Side-chain edits in a nanobody designed against a TfoX N-terminal domain-containing protein

The starting design is a 121-residue nanobody that sits against a mostly helical surface of its target, a TfoX N-terminal domain-containing protein from the Terrabacteria group, using all three CDR loops and part of its framework. All structures and effects described here are computed predictions, and none comes from a binding experiment.

Target sequence: MPVKPELREQVEAAIMSRGEVTPRNMMGTTAYMVRGRMFAFWVADGLVAKLSDRARQEFLDRKLGALFQGPQGRGFGEWTRLHLEKQDDLPAVLEGAKHAYEYVRGSAEGAPRSKAKRKGRRK

Starting design: QVQLQESGGGLVQAGGSLRLSCAASGRTSGIATMGWFRQAPGTEREFVAAIIWNNGKTYYADSVKGRFTISIDKAKNTVYLQMNSLKPEDTAVYYCAATVLRSSDLLKRYWGQGTQVTVSS

Predicted complex (target, then binder):
Amino acid sequence: MPVKPELREQVEAAIMSRGEVTPRNMMGTTAYMVRGRMFAFWVADGLVAKLSDRARQEFLDRKLGALFQGPQGRGFGEWTRLHLEKQDDLPAVLEGAKHAYEYVRGSAEGAPRSKAKRKGRRK
Amino acid sequence: QVQLQESGGGLVQAGGSLRLSCAASGRTSGIATMGWFRQAPGTEREFVAAIIWNNGKTYYADSVKGRFTISIDKAKNTVYLQMNSLKPEDTAVYYCAATVLRSSDLLKRYWGQGTQVTVSS
């Protein structure tokens, strides 16, 4: 089932309420970027979110999502498709989008500036 | 905590136009989206249109695309629904909705009292 507009708008509003989020339109879908890195994008039946291994396993164990698979049926890295068919699905999707944002934003901060930040924190 | 007041409903001939307004008051600083739903007797409330407050992106139900236009006036905390090419099937009570982000993973929706739109053939 394609995601209903009324569900998509609520998820997008929550995503866009966070700092430093840039939407990017890509070949028939919208992706969301933080600090130059993608953390979520739409597919026909849900939101695909980049989750840490721990968060991904928790979502899979709770049956709130599925591995986002490439052509070979294998998992596609850290990407998890979060089901969004009805209103009751929203809390899990919002939770997943939040984790993806924080996870990717934290990873982007760990690039060249992470050494400077770590020195400051250890001081 | 958010109060919504609709106006602009009424009786109109098929093919005609109406413009609905919805003014938000109270604690409005947290509004993430505003939009419109409608309900005909004996049916579930159905989505019509929404607009994201901070970037203006719009969403429409398939049944109204090309005929209805949602817009906002941020200075007045008001959302509008321009309804053109009205059909008898558009007859319903139209409800304004505001969605507020309570925390990073919780949404709360507020509803207006509704305004009747009746489209006669």

Residues are numbered sequentially along each chain, not by an antibody scheme. The binder's CDR1, CDR2 and framework F47 lie along the target helix that runs from P5 to S17. On this helix, target E9 pairs with binder T33 and R109, and target E12 with binder K57 and Y59. CDR3 also reaches the target's loop residue R18 and a second helix bearing L94 and K98. Each design is made from, and compared with, the current lead, which at first is the starting design.

The first edit is Y59N in CDR2, where the tyrosine rests on target P5, R8 and E9 and hydrogen bonds to E12. It is predicted to be strongly deleterious, and the binder can no longer be placed reliably. Asparagine can form hydrogen bonds, but it is probably too short to cover the helix and reach E12 as the tyrosine does.

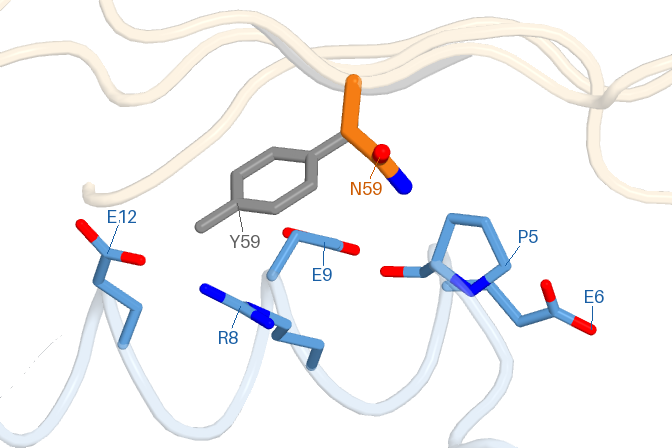
Y59N laid onto the lead's pose, with the old side chain gray, the new one orange and target P5, R8, E9 and E12 blue. Dashes in these pictures mark polar contacts in a single prediction; only those that persist from model to model count as bonds in the text.

Y59I exchanges the same tyrosine, with its packing and its bond to target E12, for a branched hydrocarbon. This too is predicted to be strongly deleterious, leaving the binding orientation uncertain. Hydrophobicity alone seems insufficient, as isoleucine offers neither a flat ring nor a hydroxyl.

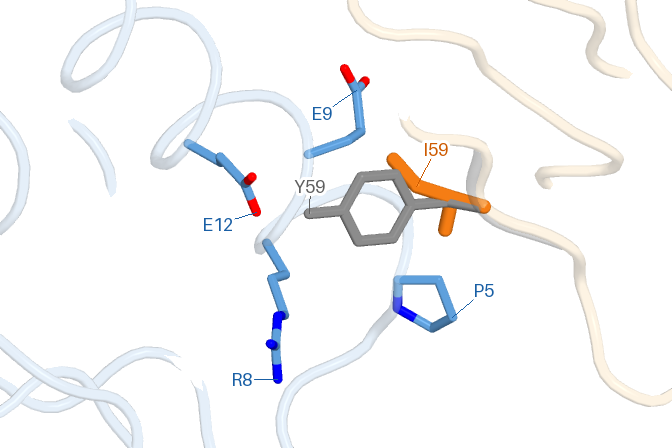
Y59I laid onto the lead's pose beside target P5, R8, E9 and E12.

In CDR3, L101Y replaces a leucine that lies against target A14 and S17. The predicted effect is severely deleterious, and no dependable complex emerges. The small A14 side chain lets a partner come close to the helix, and a rigid aromatic ring may not fit where leucine does.

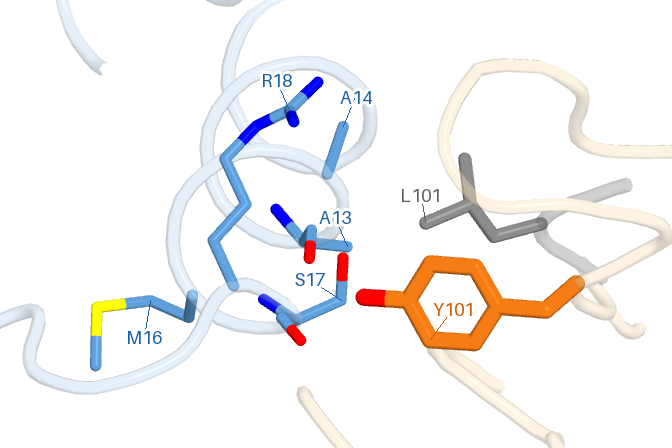
L101Y overlaid on the lead's pose near target A14, S17 and R18.

R109E reverses the charge of a CDR3 arginine that forms a salt bridge with target E9 and leans on Q10. The edit is predicted to be highly deleterious, with no settled position for the binder. The likely cause is that attraction to E9 becomes repulsion between two carboxylates.

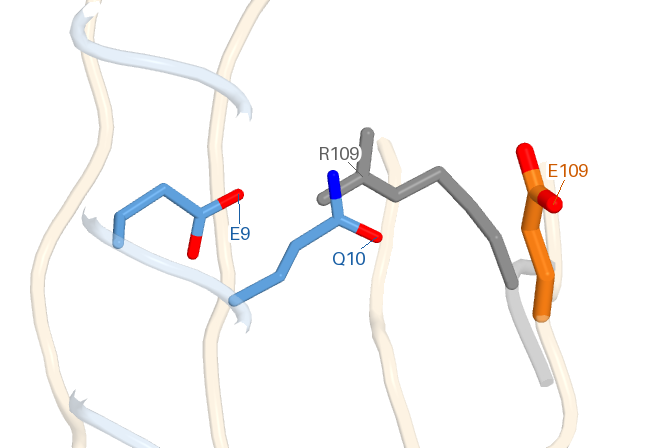
R109E overlaid on the lead's pose with target E9 and Q10.

L101S puts a small polar residue in place of the leucine that covers target A14 and S17. It is predicted to be strongly deleterious, and its contacts cannot be assigned with confidence. Serine presumably supplies too little nonpolar surface to cover this patch.

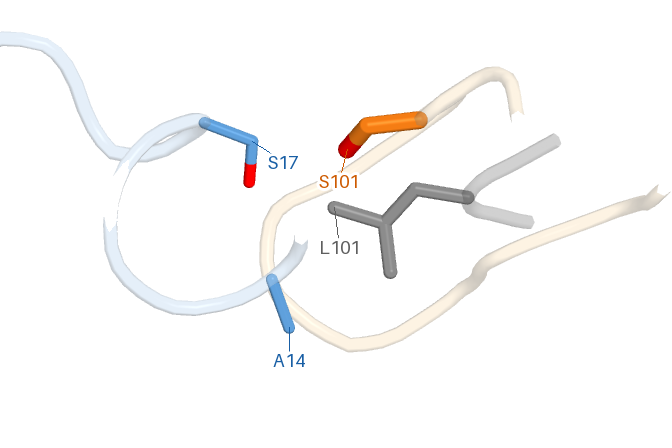
L101S with target A14 and S17.

In CDR1, T33N changes a threonine that hydrogen bonds to target E9 and touches A13. The edit is predicted to be beneficial, and this design becomes the current lead. Asparagine keeps both interactions, while binder N55 gains a hydrogen bond to target E12 and binder I52 loses its contact with that glutamate. The contacts at position 33 do not explain the gain, though a small readjustment of CDR2 may contribute.

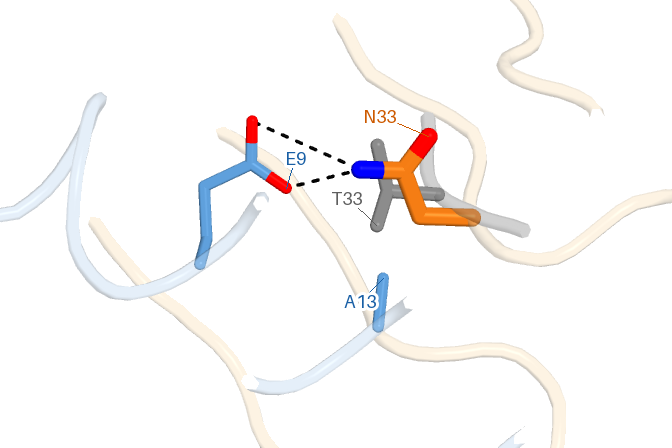
T33N with target E9 and A13.

The next design combines N54K in CDR2 with D105N in CDR3. In the current lead, binder N54 hydrogen bonds to the backbone of target M16, and binder D105, originally against target L94, now forms a salt bridge with R18 and touches K98. The pair is predicted to be beneficial, and both edits join T33N in the current lead. K54 lies against target M16 and N105 against target L94 and K98. The backbone hydrogen bond and the salt bridge are gone, as is the bond from binder N55 to target E12. These polar links appear dispensable, perhaps because water competes for them, but neither edit can be credited separately.

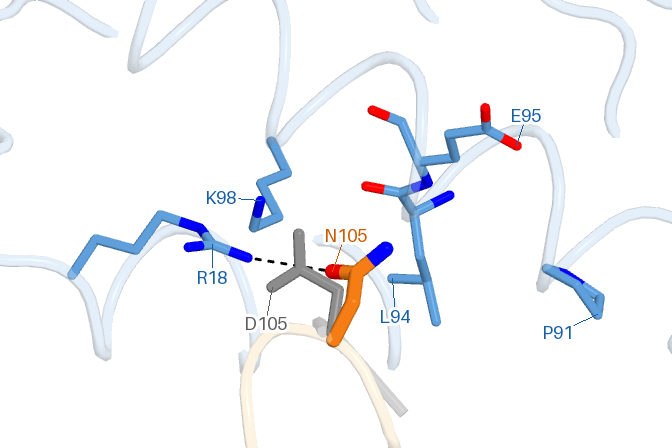
D105N with target R18, L94, E95 and K98.

Y59A and N105K are then made together. The tyrosine still spans target P5, R8 and E9 and bonds to E12, while the asparagine touches target L94 and K98. This design is predicted to be strongly deleterious and has no well-defined binding mode. Loss of the ring could suffice, given the earlier edits at position 59, although a lysine near target K98 may add repulsion.

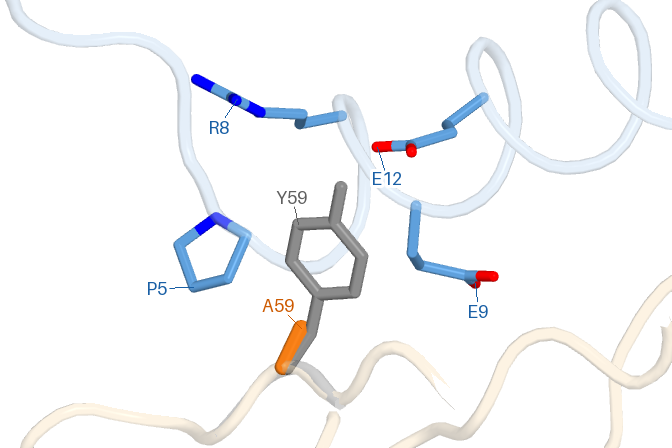
Y59A superimposed on the lead's pose with target P5, R8, E9 and E12.

L101Q alters the CDR3 leucine, whose contact in the current lead is with target A14. The prediction is strongly deleterious, with the binder's placement unresolved. Glutamine is close to leucine in size, which suggests that the site needs nonpolar character or a branched shape as well as suitable volume.

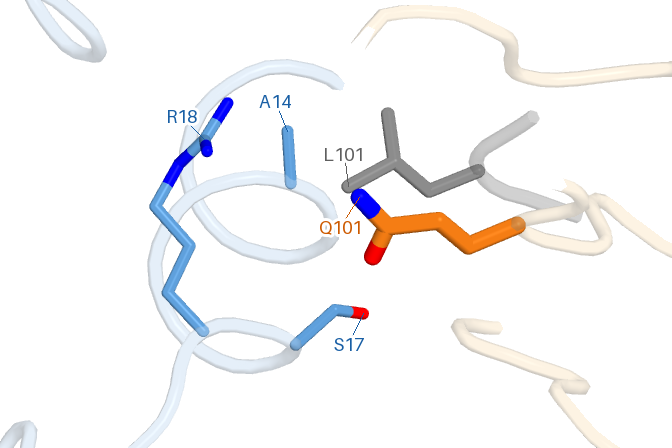
L101Q superimposed on the lead's pose with target A14, S17 and R18.

Y59R places a positive charge where the tyrosine meets target P5, R8, E9 and E12. It is predicted to be severely deleterious, and no trustworthy interface results. Although two target glutamates are close, so is target R8, and a flexible arginine probably cannot reproduce the ring's packing.

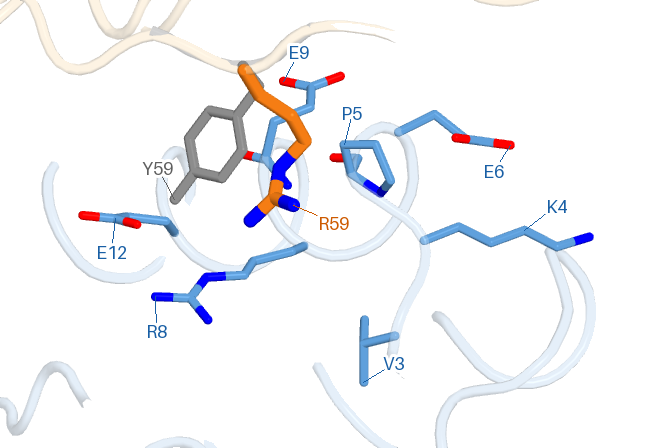
Y59R laid onto the lead's pose near target P5, E6, R8, E9 and E12.

Another design pairs I52Y with R109N. The CDR2 isoleucine nestles against target E9, A13 and M16, and the arginine bridges to target E9 and touches Q10. Together the edits are predicted to be highly deleterious, leaving the complex poorly defined. Tyrosine may crowd the helix, and asparagine cannot form the salt bridge, but their shares of the loss are unknown.

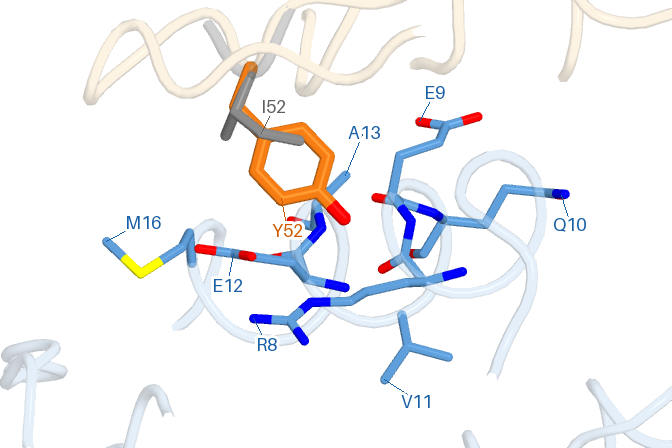
I52Y laid onto the lead's pose near target E9, E12, A13 and M16.

Y59D and L101W change both the tyrosine lying over target P5, R8 and E9 and the leucine on target A14. The combination is predicted to be strongly deleterious, and the binder finds no clear orientation. Either edit could be responsible, since aspartate brings negative charge near target E9 and E12, and tryptophan is bulkier than the tyrosine already tried at position 101.

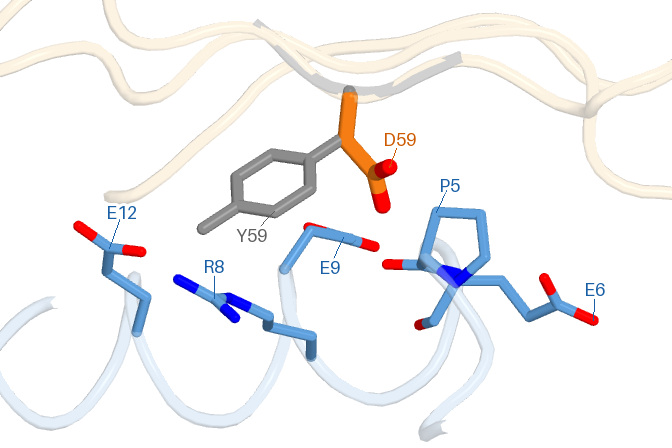
Y59D overlaid on the lead's pose with target P5, E6, R8, E9 and E12.

N33R replaces the CDR1 asparagine that hydrogen bonds to target E9 and touches A13. A large deleterious effect is predicted, with no reliable contacts to inspect. Arginine could in principle pair with E9, but it may be too large for this space, and binder R109 already engages that glutamate.

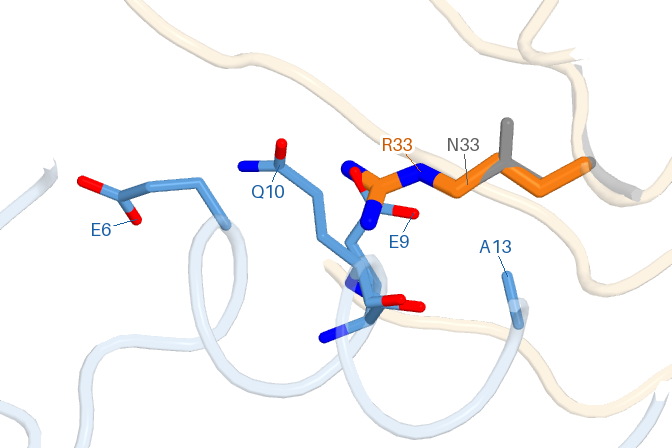
N33R overlaid on the lead's pose with target E6, E9, Q10 and A13.

L101Y is now made in the current lead, where the leucine rests on target A14. As in the starting design, it is predicted to be severely deleterious and leaves the docking uncertain. The recurrence in two backgrounds supports a local mismatch of size or shape.

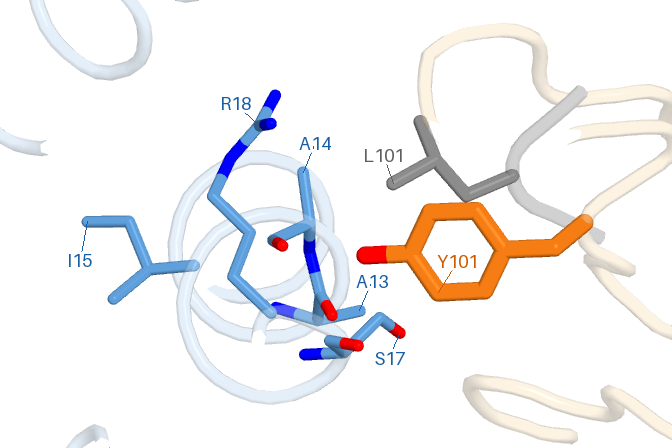
L101Y superimposed on the lead's pose near target A13, A14, S17 and R18.

I52M substitutes an unbranched hydrophobic chain for the isoleucine that contacts target E9, A13 and M16. The edit is predicted to be strongly deleterious, and no convincing arrangement of the two proteins remains. Because both residues are nonpolar and similar in volume, the compact, less flexible shape of isoleucine is probably what matters.

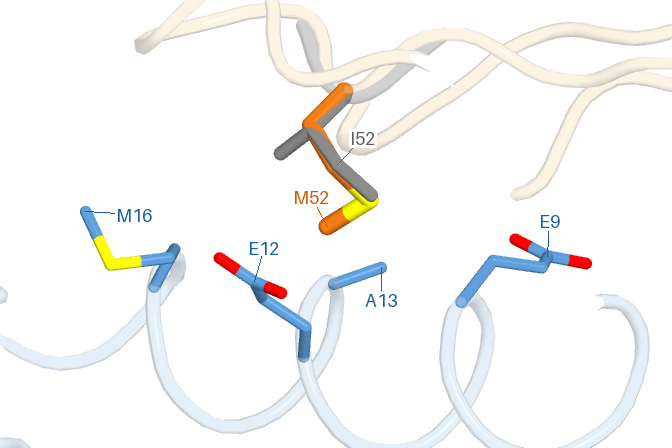
I52M superimposed on the lead's pose with target E9, E12, A13 and M16.

A50N introduces an amide at a CDR2 alanine that sits against target E9. This is predicted to be highly deleterious, with the binder's position in doubt. E9 is already flanked by binder N33, I52, Y59 and R109, so there is probably little room for a larger polar group.

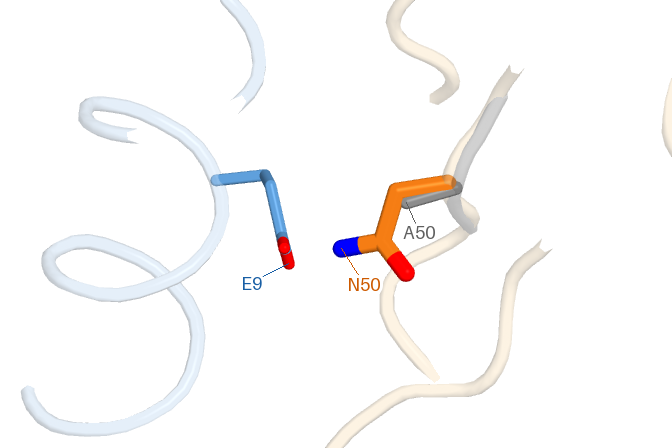
A50N laid onto the lead's pose beside target E9.

N33R is next combined with R109F. The asparagine hydrogen bonds to target E9 and touches A13, while the arginine pairs with E9 and touches Q10. The design is predicted to be strongly deleterious and yields no credible binding geometry. Phenylalanine cannot keep the salt bridge, but N33R is already very damaging alone, so the effect of R109F cannot be isolated.

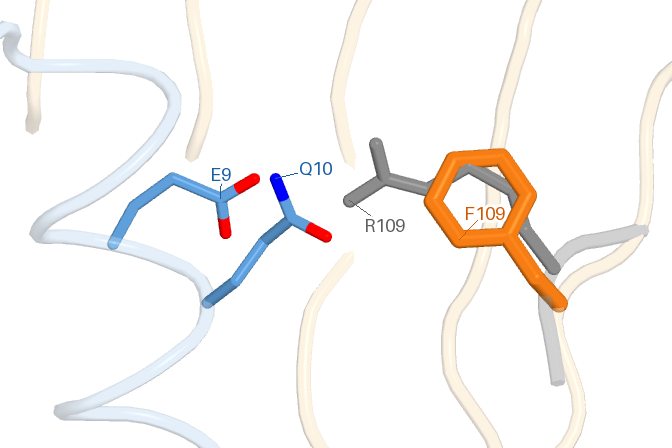
R109F laid onto the lead's pose beside target E9 and Q10.

N33G removes the side chain that bonds to target E9 and rests on A13. It is predicted to be beneficial and is carried into the current lead. Glycine only grazes A13 and makes no hydrogen bond to E9, while binder I52 regains contact with target E12. The bond from position 33 thus appears unnecessary, and the freed space or added backbone flexibility may let neighboring residues settle better on the helix.

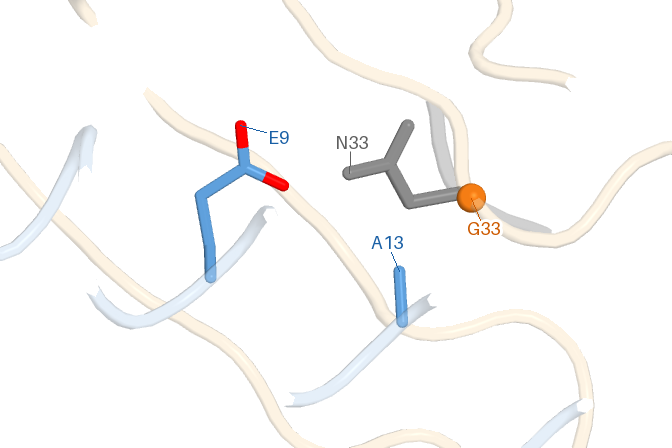
N33G with target E9 and A13.

This lead is the best design overall and differs from the start by T33G, N54K and D105N. Together these edits are predicted to be strongly beneficial, although the modelled interface is only moderately certain.

Final design: QVQLQESGGGLVQAGGSLRLSCAASGRTSGIAGMGWFRQAPGTEREFVAAIIWKNGKTYYADSVKGRFTISIDKAKNTVYLQMNSLKPEDTAVYYCAATVLRSSNLLKRYWGQGTQVTVSS

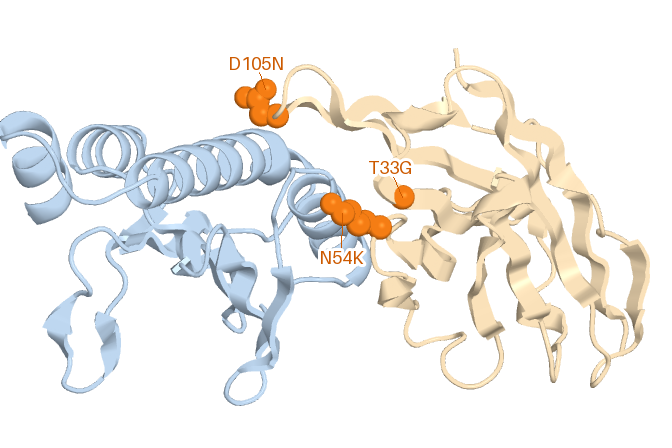
The final complex, with the target pale blue, the binder pale orange and the positions edited by T33G, N54K and D105N marked by orange spheres.

The predictions favor a binder that fits closely along the target helix from P5 to M16. Binder position 59 calls for tyrosine, with its ring across target P5, R8 and E9 and a hydrogen bond to E12. Branched hydrophobic residues suit the helix's alanines, with binder I52 over target A13 and binder L101 on target A14. Around target E9, the favored binder residues are arginine at 109 for the salt bridge, alanine at 50 and a small residue at 33, where glycine does best among those tried. Binder K54 against target M16 and binder N105 against target L94 and K98 are favored as a pair. The predictions argue against replacing the tyrosine at 59, and against aromatic or polar residues at 101, methionine at 52, negative charge at 109, asparagine at 50 and a residue as bulky as arginine at 33.